Scientist: How does a small protein grip a site that combines an exposed strand edge, greasy helical side chains and scattered charges? The strand's backbone offers hydrogen bonds, the leucines favor burial, and the arginines are sensitive to nearby charge. The target is UPF0102 protein HKN73_19885, from a Gemmatimonadota bacterium.

Target sequence: MRSSDTLGTGRAGEGLVRSLYQSRGWRCVDVNYRAGPKEIDLVVRKGAEVAFVEVKTRAASSGGGPLEQVGPRKIARVTAAARHWIHHRGARGERYRFDVAGVYLGARETTITIIHDAWRLS

Starting minibinder: MEEDEVRIRPGEGGTVTVEFRRGDETRRVPVPVPVPADTDDEADFIRLVLALAPVVLELLEREEEAER

Computed backbone of the complex, before any changes:
């Protein structure tokens, strides 16, 4: 039997992050953008600024700790997917950044932590 | 690099408290959302919070503007 925590948790976490960005004036322009084996969880835009957001979600049953850092391999994959997005969907004059969002889905508490501008295109 | 945080947890009298933290600023807002009786309702709780979060933030912003 499929665990609803695993599937529902991931989508709920991304939904929470999307809602938080939207409340801050960002528009969500893509979800789960894929470039081959590489993907970006969320792409959000506010004026000329575009943020590529990596979302990590933990449920209470997982015993999760603080927001886990994004490793170099994941950084490279997300960056490659972002370059693909920019080539196909970007506009002149836009500025690009990468954000990391952690979502903790506890039994009695949900926490969303966003690290803004965690890295940029090299 | 800037960090901010939103915490959603039970409050008093059948409310949910949403805490918004950015840097050293913290703001707490009670929201009339029923707290689930058990973990089986976790998805519904998250969905309700998603529906209300933009409204809560907009109300906070309006209160700040009105105080100027």
């Amino acid at each position: 039997m499929r665990s609803s925590d695993t599937l529902g948790t991931g989508r709920a976490g991304e939904g929470l992050v999307r809602s938080l960005y939207q409340s801050r004036g960002w528009r969500c322009v893509d979800v789960n953008y894929r470039a081959g084996p590489k993907e970006i969880d969320l792409v959000v835009r506010k004026g000329a600024e575009v943020a590529f957001v990596e979302v990590k979600t933990r449920a209470a049953s997982s015993g999760g700790g603080p927001l886990e850092q994004v490793g170099p391999r994941k950084i490279a994959r997300v960056t490659a997917a972002a370059r693909h997005w920019i080539h196909h969907r970007g506009a002149r004059g836009e500025r690009y950044r990468f954000d990391v969002a952690g979502v903790y889905l506890g039994a009695r508490e949900t926490t969303i932590t966003i690290i803004h501008d965690a890295w940029r295109l090299s | 690099m800037e960090e901010d945080e939103v915490r959603i947890r039970p409050g008093e009298g059948g409310t949910v408290t949403v805490e918004f933290r950015r840097g050293d600023e913290t703001r707490r807002v009670p929201v009339p959302v029923p707290v689930p009786a058990d973990t089986d309702d976790e998805a519904d709780f998250i969905r309700l919070v998603l529906a209300l979060a933009p409204v809560v933030l907009e109300l906070l912003e309006r209160e700040e503007e009105a105080e100027r």

Colleague: None of these binders has been made or tested, so every structure and binding effect is a prediction. The binder's first strand pairs with the target's backbone between T110 and H116, while its helix lies against target L16 and S23. Each candidate is compared with the parent sequence, the best design so far.

Scientist: What does M1N+D4E do?

Colleague: It is expected to help, and becomes the parent sequence. At the binder's tip, N1 adds a hydrogen bond to the backbone of target D117. On the strand, the longer E4 keeps aspartate's salt bridge to target R24 and hydrogen bond to H116. Binder E42 and F45 also settle against target A107, so the credit is hard to assign.

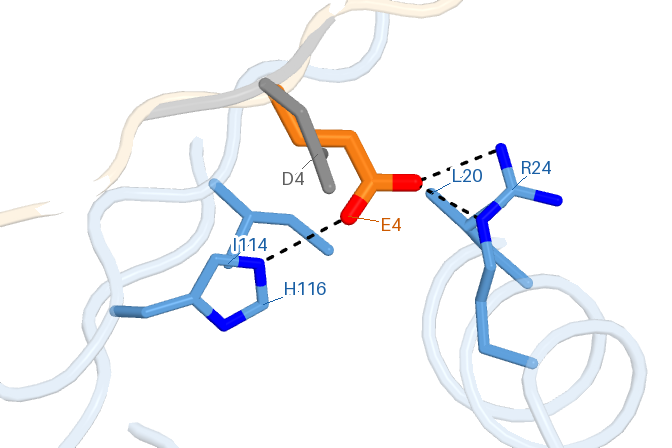
D4E beside target L20, R24, I114 and H116, with the old side chain gray, the new one orange and target residues blue. Dashes in these pictures mark polar contacts in a single prediction; the text follows the consensus of the predictions, so the two can differ.

Scientist: And D41S, in the loop before the helix?

Colleague: The predicted effect is neutral, so it isn't kept. Aspartate has no stable partner there, and serine only grazes target A107.

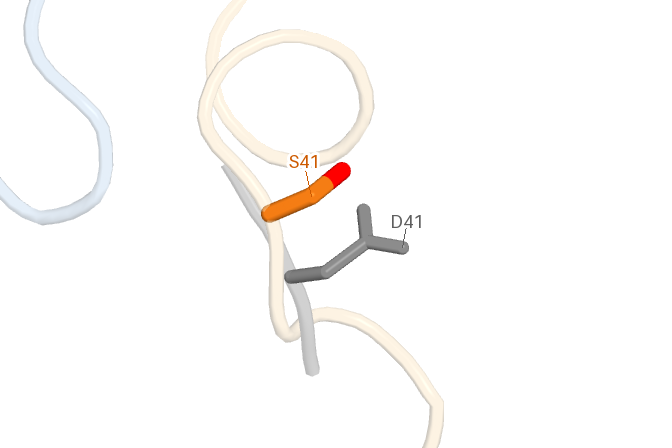
D41S, with no target residue near enough to draw.

Scientist: What about L57F, on the helix?

Colleague: That scores above the parent sequence and is kept. Leucine rests on target S19 and L20, and the larger ring also reaches I112. It probably fills hydrophobic space between the target's helix and strand.

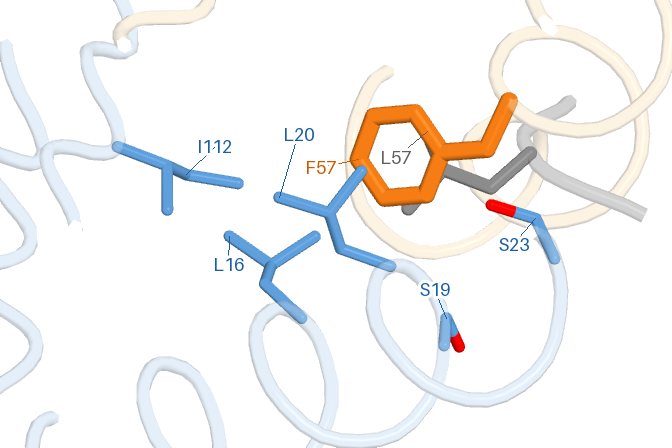
L57F among target L16, S19, L20, S23 and I112.

Scientist: How does E4Q+V49N fare?

Colleague: The predicted effect is strongly negative, and both swaps are dropped. Neutral Q4 loses the salt bridge to target R24 and the hydrogen bond to H116. N49 gains a hydrogen bond to target T110, but puts a polar amide on a largely greasy helix face. Either could be costly.

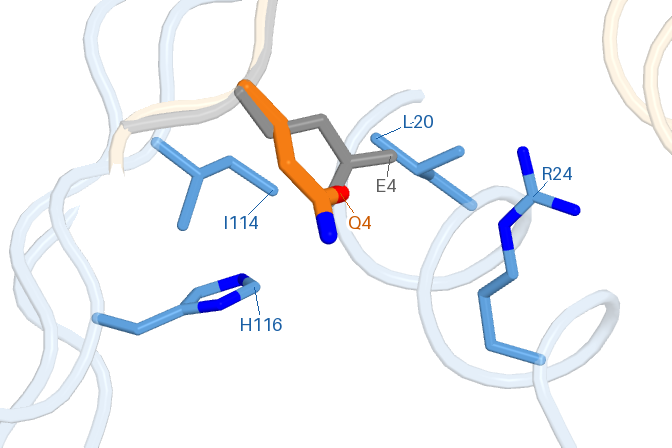
E4Q near target L20, R24, I114 and H116.

Scientist: Suppose the strand gets E2S+E5Q.

Colleague: It scores level, so the parent sequence stands. S2 keeps the backbone pairing with target H116, and Q5 still meets T111 and hydrogen-bonds to T113. Neither interaction seems to need a charge.

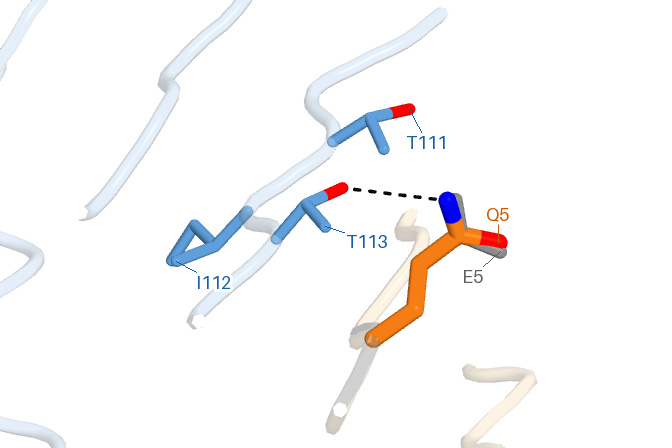
E5Q alongside target T111, I112 and T113.

Scientist: What comes of N1M+L50V?

Colleague: The pair is expected to hurt and is set aside. Residue 1 still touches target I115, and residue 50 still touches A12 and L16, so the contacts don't explain the decline.

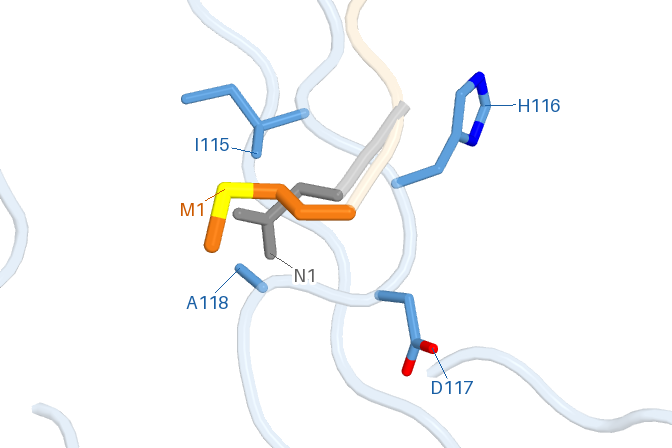
N1M by target I115, H116, D117 and A118.

Scientist: And E42T+I46T, early in the helix?

Colleague: The predicted effect is positive, and both carry forward. E42 simply leans on target A107, whereas T42 nestles against L105 and G106 and hydrogen-bonds to the A107 backbone. T46 keeps isoleucine's contact with L105. Compact side chains may let the helix sit closer to this loop, though neither swap is seen alone.

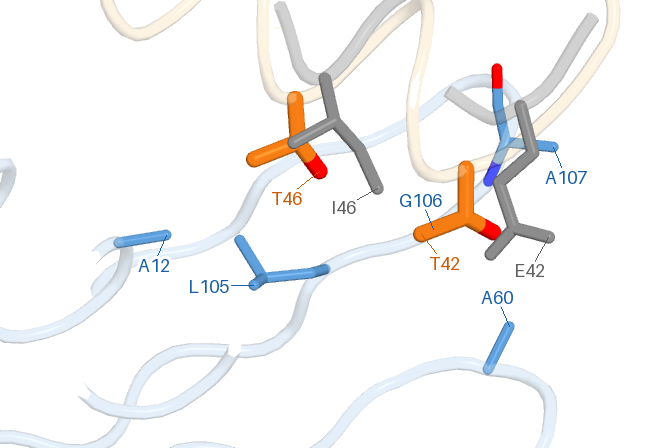
E42T and I46T with target A12, A60, L105, G106 and A107.

Scientist: How about N1P+L50S?

Colleague: No real change is expected, and neither is adopted. P1 only brushes target I115 and its neighbors, while S50 gives up leucine's packing on A12 and L16 for a glancing touch. Those contacts appear dispensable.

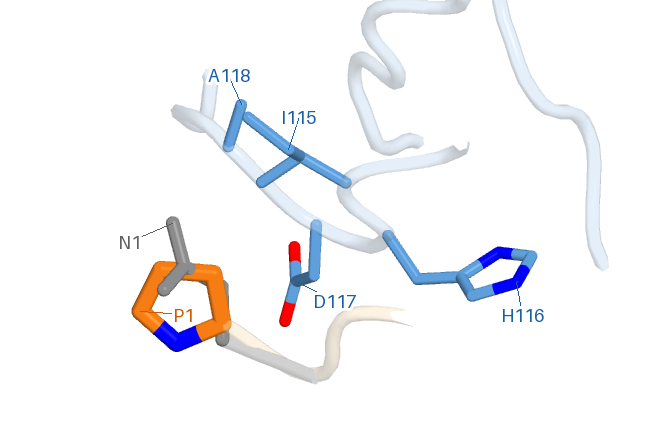
N1P next to target I115, H116, D117 and A118.

Scientist: Where does A53I+E61K land?

Colleague: It scores below the parent sequence, which stays. I53 presses on target L16 and S19, which alanine hardly reaches, but binder F57 loses I112, suggesting that the added bulk displaces it. K61 also replaces an acid near target R24 with a positive charge.

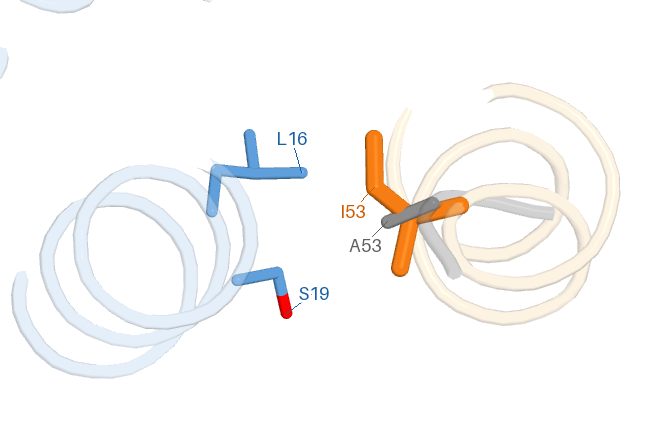
A53I facing target L16 and S19.

Scientist: What happens with T46W+E64D?

Colleague: This candidate is expected to hurt, so it is discarded. Tryptophan reaches beyond target L105 to T9 and A12, yet binder T42 loses its hold on L105 and A107. The big ring may prop the helix away. The shorter D64 also loses glutamate's salt bridge to target R24.

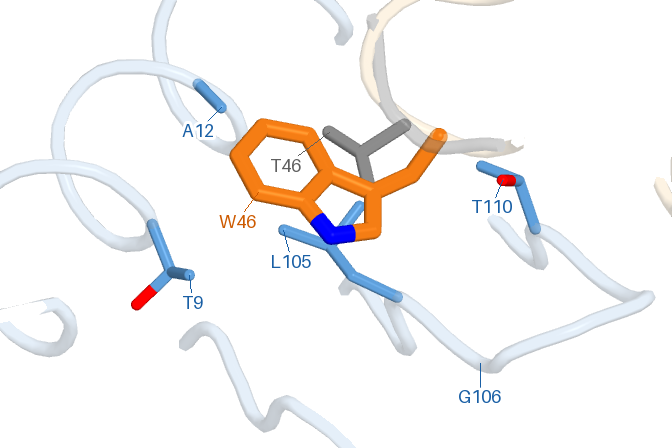
T46W amid target T9, A12, L105, G106 and T110.

Scientist: What is the outlook for E4R+A43I?

Colleague: It scores far below the parent sequence and isn't kept. R4 retains backbone pairing with target I114, but loses the H116 hydrogen bond and sets a positive charge beside R24, where the salt bridge was. Position 43 has no lasting target contact either way, so repulsion is the likelier cause.

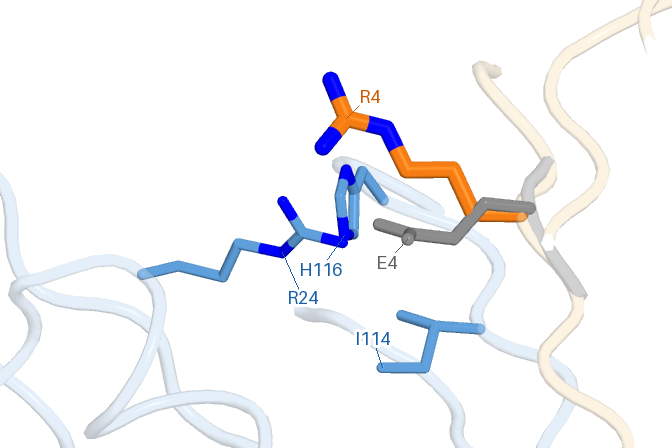
E4R with target R24, I114 and H116.

Scientist: And L50S by itself?

Colleague: The predicted effect is again neutral, and leucine stays. Shedding most of the contact with target A12 and L16 costs nothing evident, so the earlier decline with valine is hard to blame on size alone.

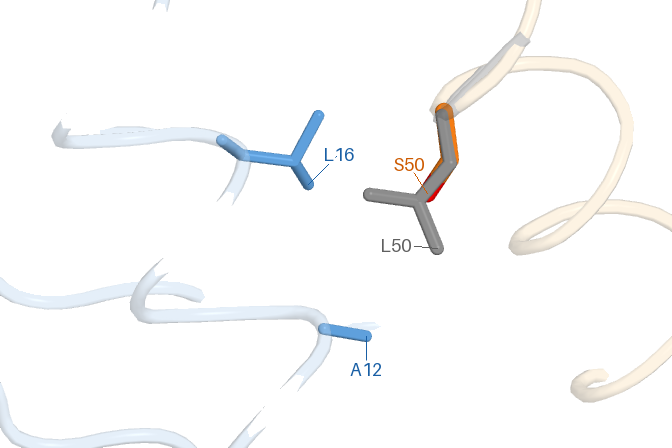
L50S opposite target A12 and L16.

Scientist: What does E3M+E64V bring?

Colleague: It is expected to help, and becomes the parent sequence. M3 lies on target T113 as glutamate does, perhaps suiting its methyl group better. V64 gives up the salt bridge to target R24, but binder E61 forms one instead. Which swap drives the gain is unresolved.

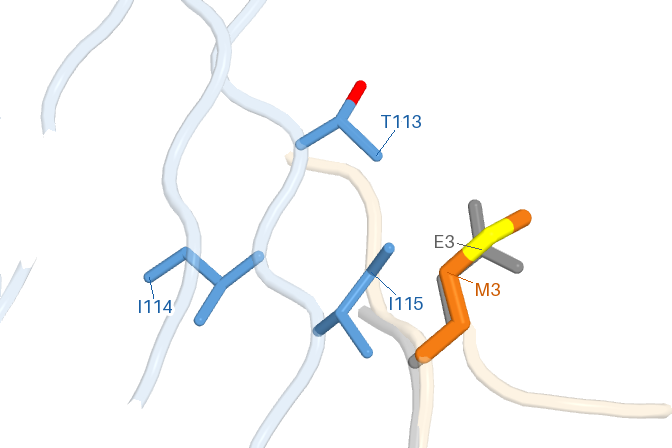
E3M near target T113, I114 and I115.

Scientist: How does E4D+F45K compare?

Colleague: The predicted effect is sharply negative, and it is dropped. D4 still bridges to target R24 and bonds to H116. K45 hydrogen-bonds to the backbone of target A107, but forfeits the ring's packing across A107, R108 and E109 and brings like charge near R108. Binder T42 loses its loop contacts too. I would suspect the lysine more.

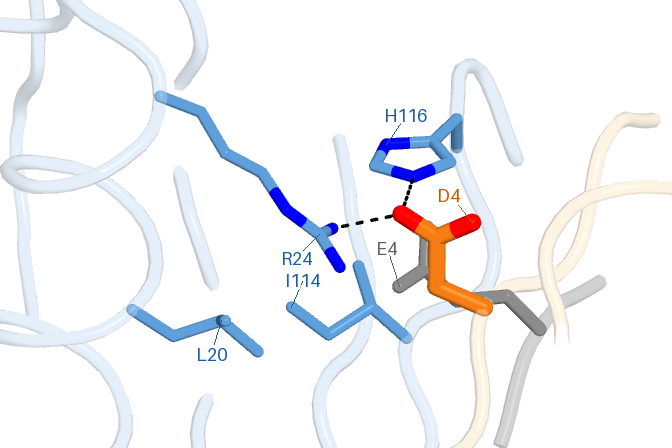
E4D beside target L20, R24, I114 and H116.

Scientist: What about P10R+D41L?

Colleague: That scores below the parent sequence and is left behind. R10 trades proline's packing on target R108 for a backbone hydrogen bond, and L41 loses aspartate's faint touch on A107. Binder T42 comes off the target loop, which may outweigh the new bond.

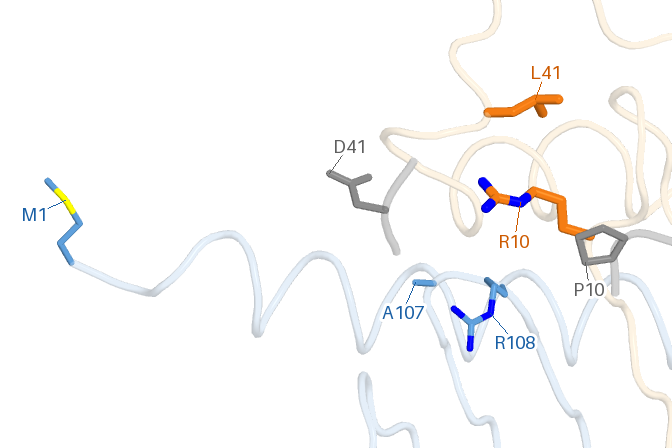
P10R and D41L with target M1, A107 and R108.

Scientist: And V6I+A66R?

Colleague: They are expected to make little difference, so nothing changes. On the strand, I6 keeps the backbone bond to target I112 and adds contact with L20, without evident reward. Position 66 stays clear of the target.

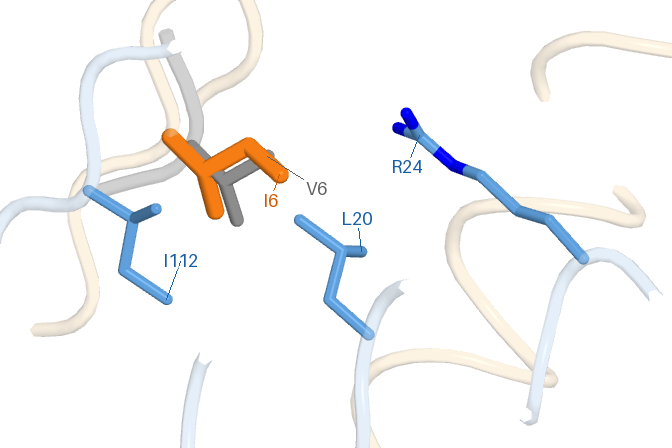
V6I near target L20, R24 and I112.

Scientist: What follows from E4R+P10Y?

Colleague: The pair is expected to hurt badly and isn't adopted. Y10 keeps contact with target R108 and adds a backbone bond, but R4 again confronts target R24 in place of a salt bridge. Two steep falls sharing that charge reversal point to position 4.

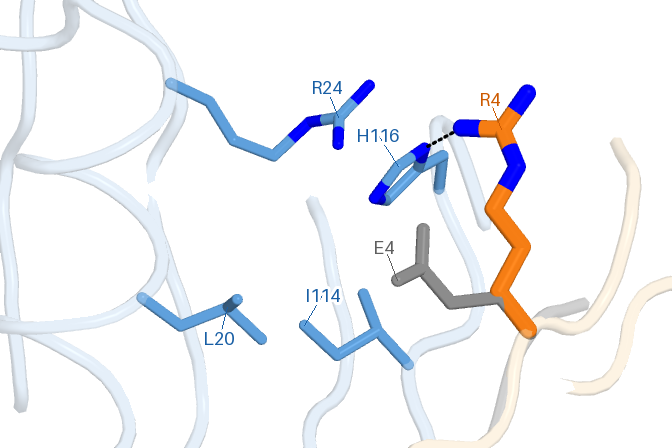
E4R among target L20, R24, I114 and H116.

Scientist: How does F20L+F45Q do?

Colleague: It scores far below, so the parent sequence holds. Residue 20, on the binder's second strand, only skims target R24 in either form. Q45 loses the ring's contacts with target A107 through E109, and binder T42 lets go as well. As this also happens with lysine at 45, the ring probably steadies that corner, though F20L could disturb the binder's own fold.

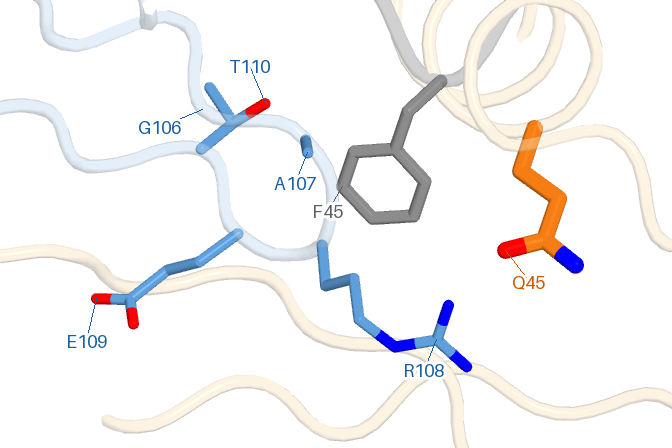
F45Q by target G106, A107, R108, E109 and T110.

Scientist: And N1M+V6I?

Colleague: The predicted effect is about nil, and neither is kept. Binder M1 stays on target I115 while exchanging D117 for A118, and I6 again reaches L20. Both positions seem to tolerate these swaps.

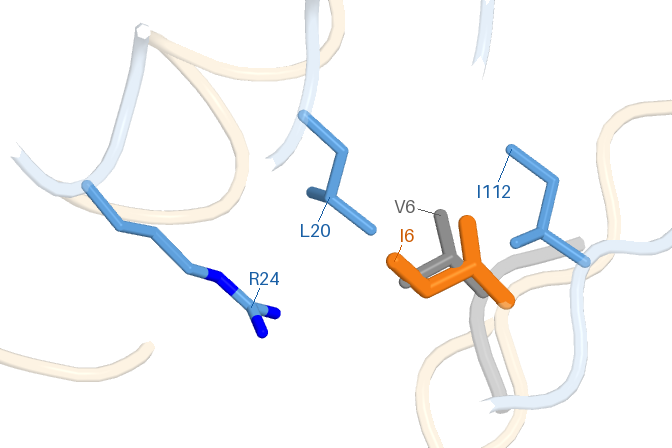
V6I alongside target L20, R24 and I112.

Scientist: Which design comes out best overall?

Colleague: The one carrying M1N+E3M+D4E+E42T+I46T+L57F+E64V. It scores far above the start, and its interface is predicted with confidence.

Final sequence: NEMEEVRIRPGEGGTVTVEFRRGDETRRVPVPVPVPADTDDTADFTRLVLALAPVVFELLEREVEAER

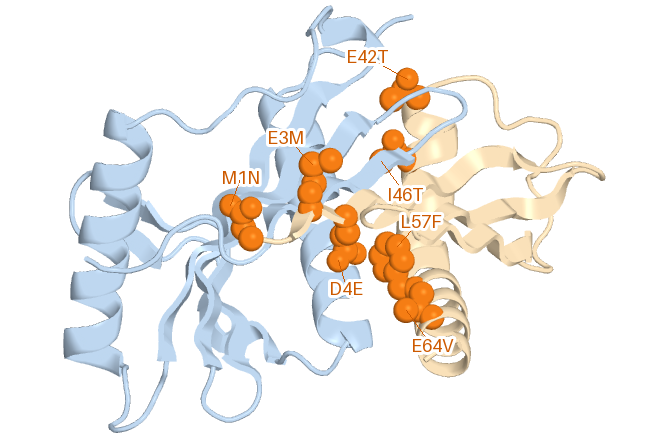
The final complex, target pale blue and binder pale orange, with side chains that differ from the start as orange spheres.

Scientist: So what does this target want from a binder?

Colleague: The predictions favor a strand that pairs through binder positions 2, 4, 6 and 8 with target H116, I114, I112 and T110. Position 4 should be acidic, facing target R24, with binder E61 as a further partner, while binder R7 and R9 complement target E109.

On the helix, they favor phenylalanine at 57, reaching target L20 and I112, the clearest single gain. They also favor phenylalanine at 45 across the A107 to E109 loop, with small threonines at 42 and 46 against L105. Positions 1, 2, 5, 6 and 50 allow some variety.

Judging from paired swaps, the things to avoid are losing or reversing the charge at 4, polar replacements at 45 and perhaps 49, and extra bulk at 46 or 53. A new contact seems to be worth little if it unseats its neighbors.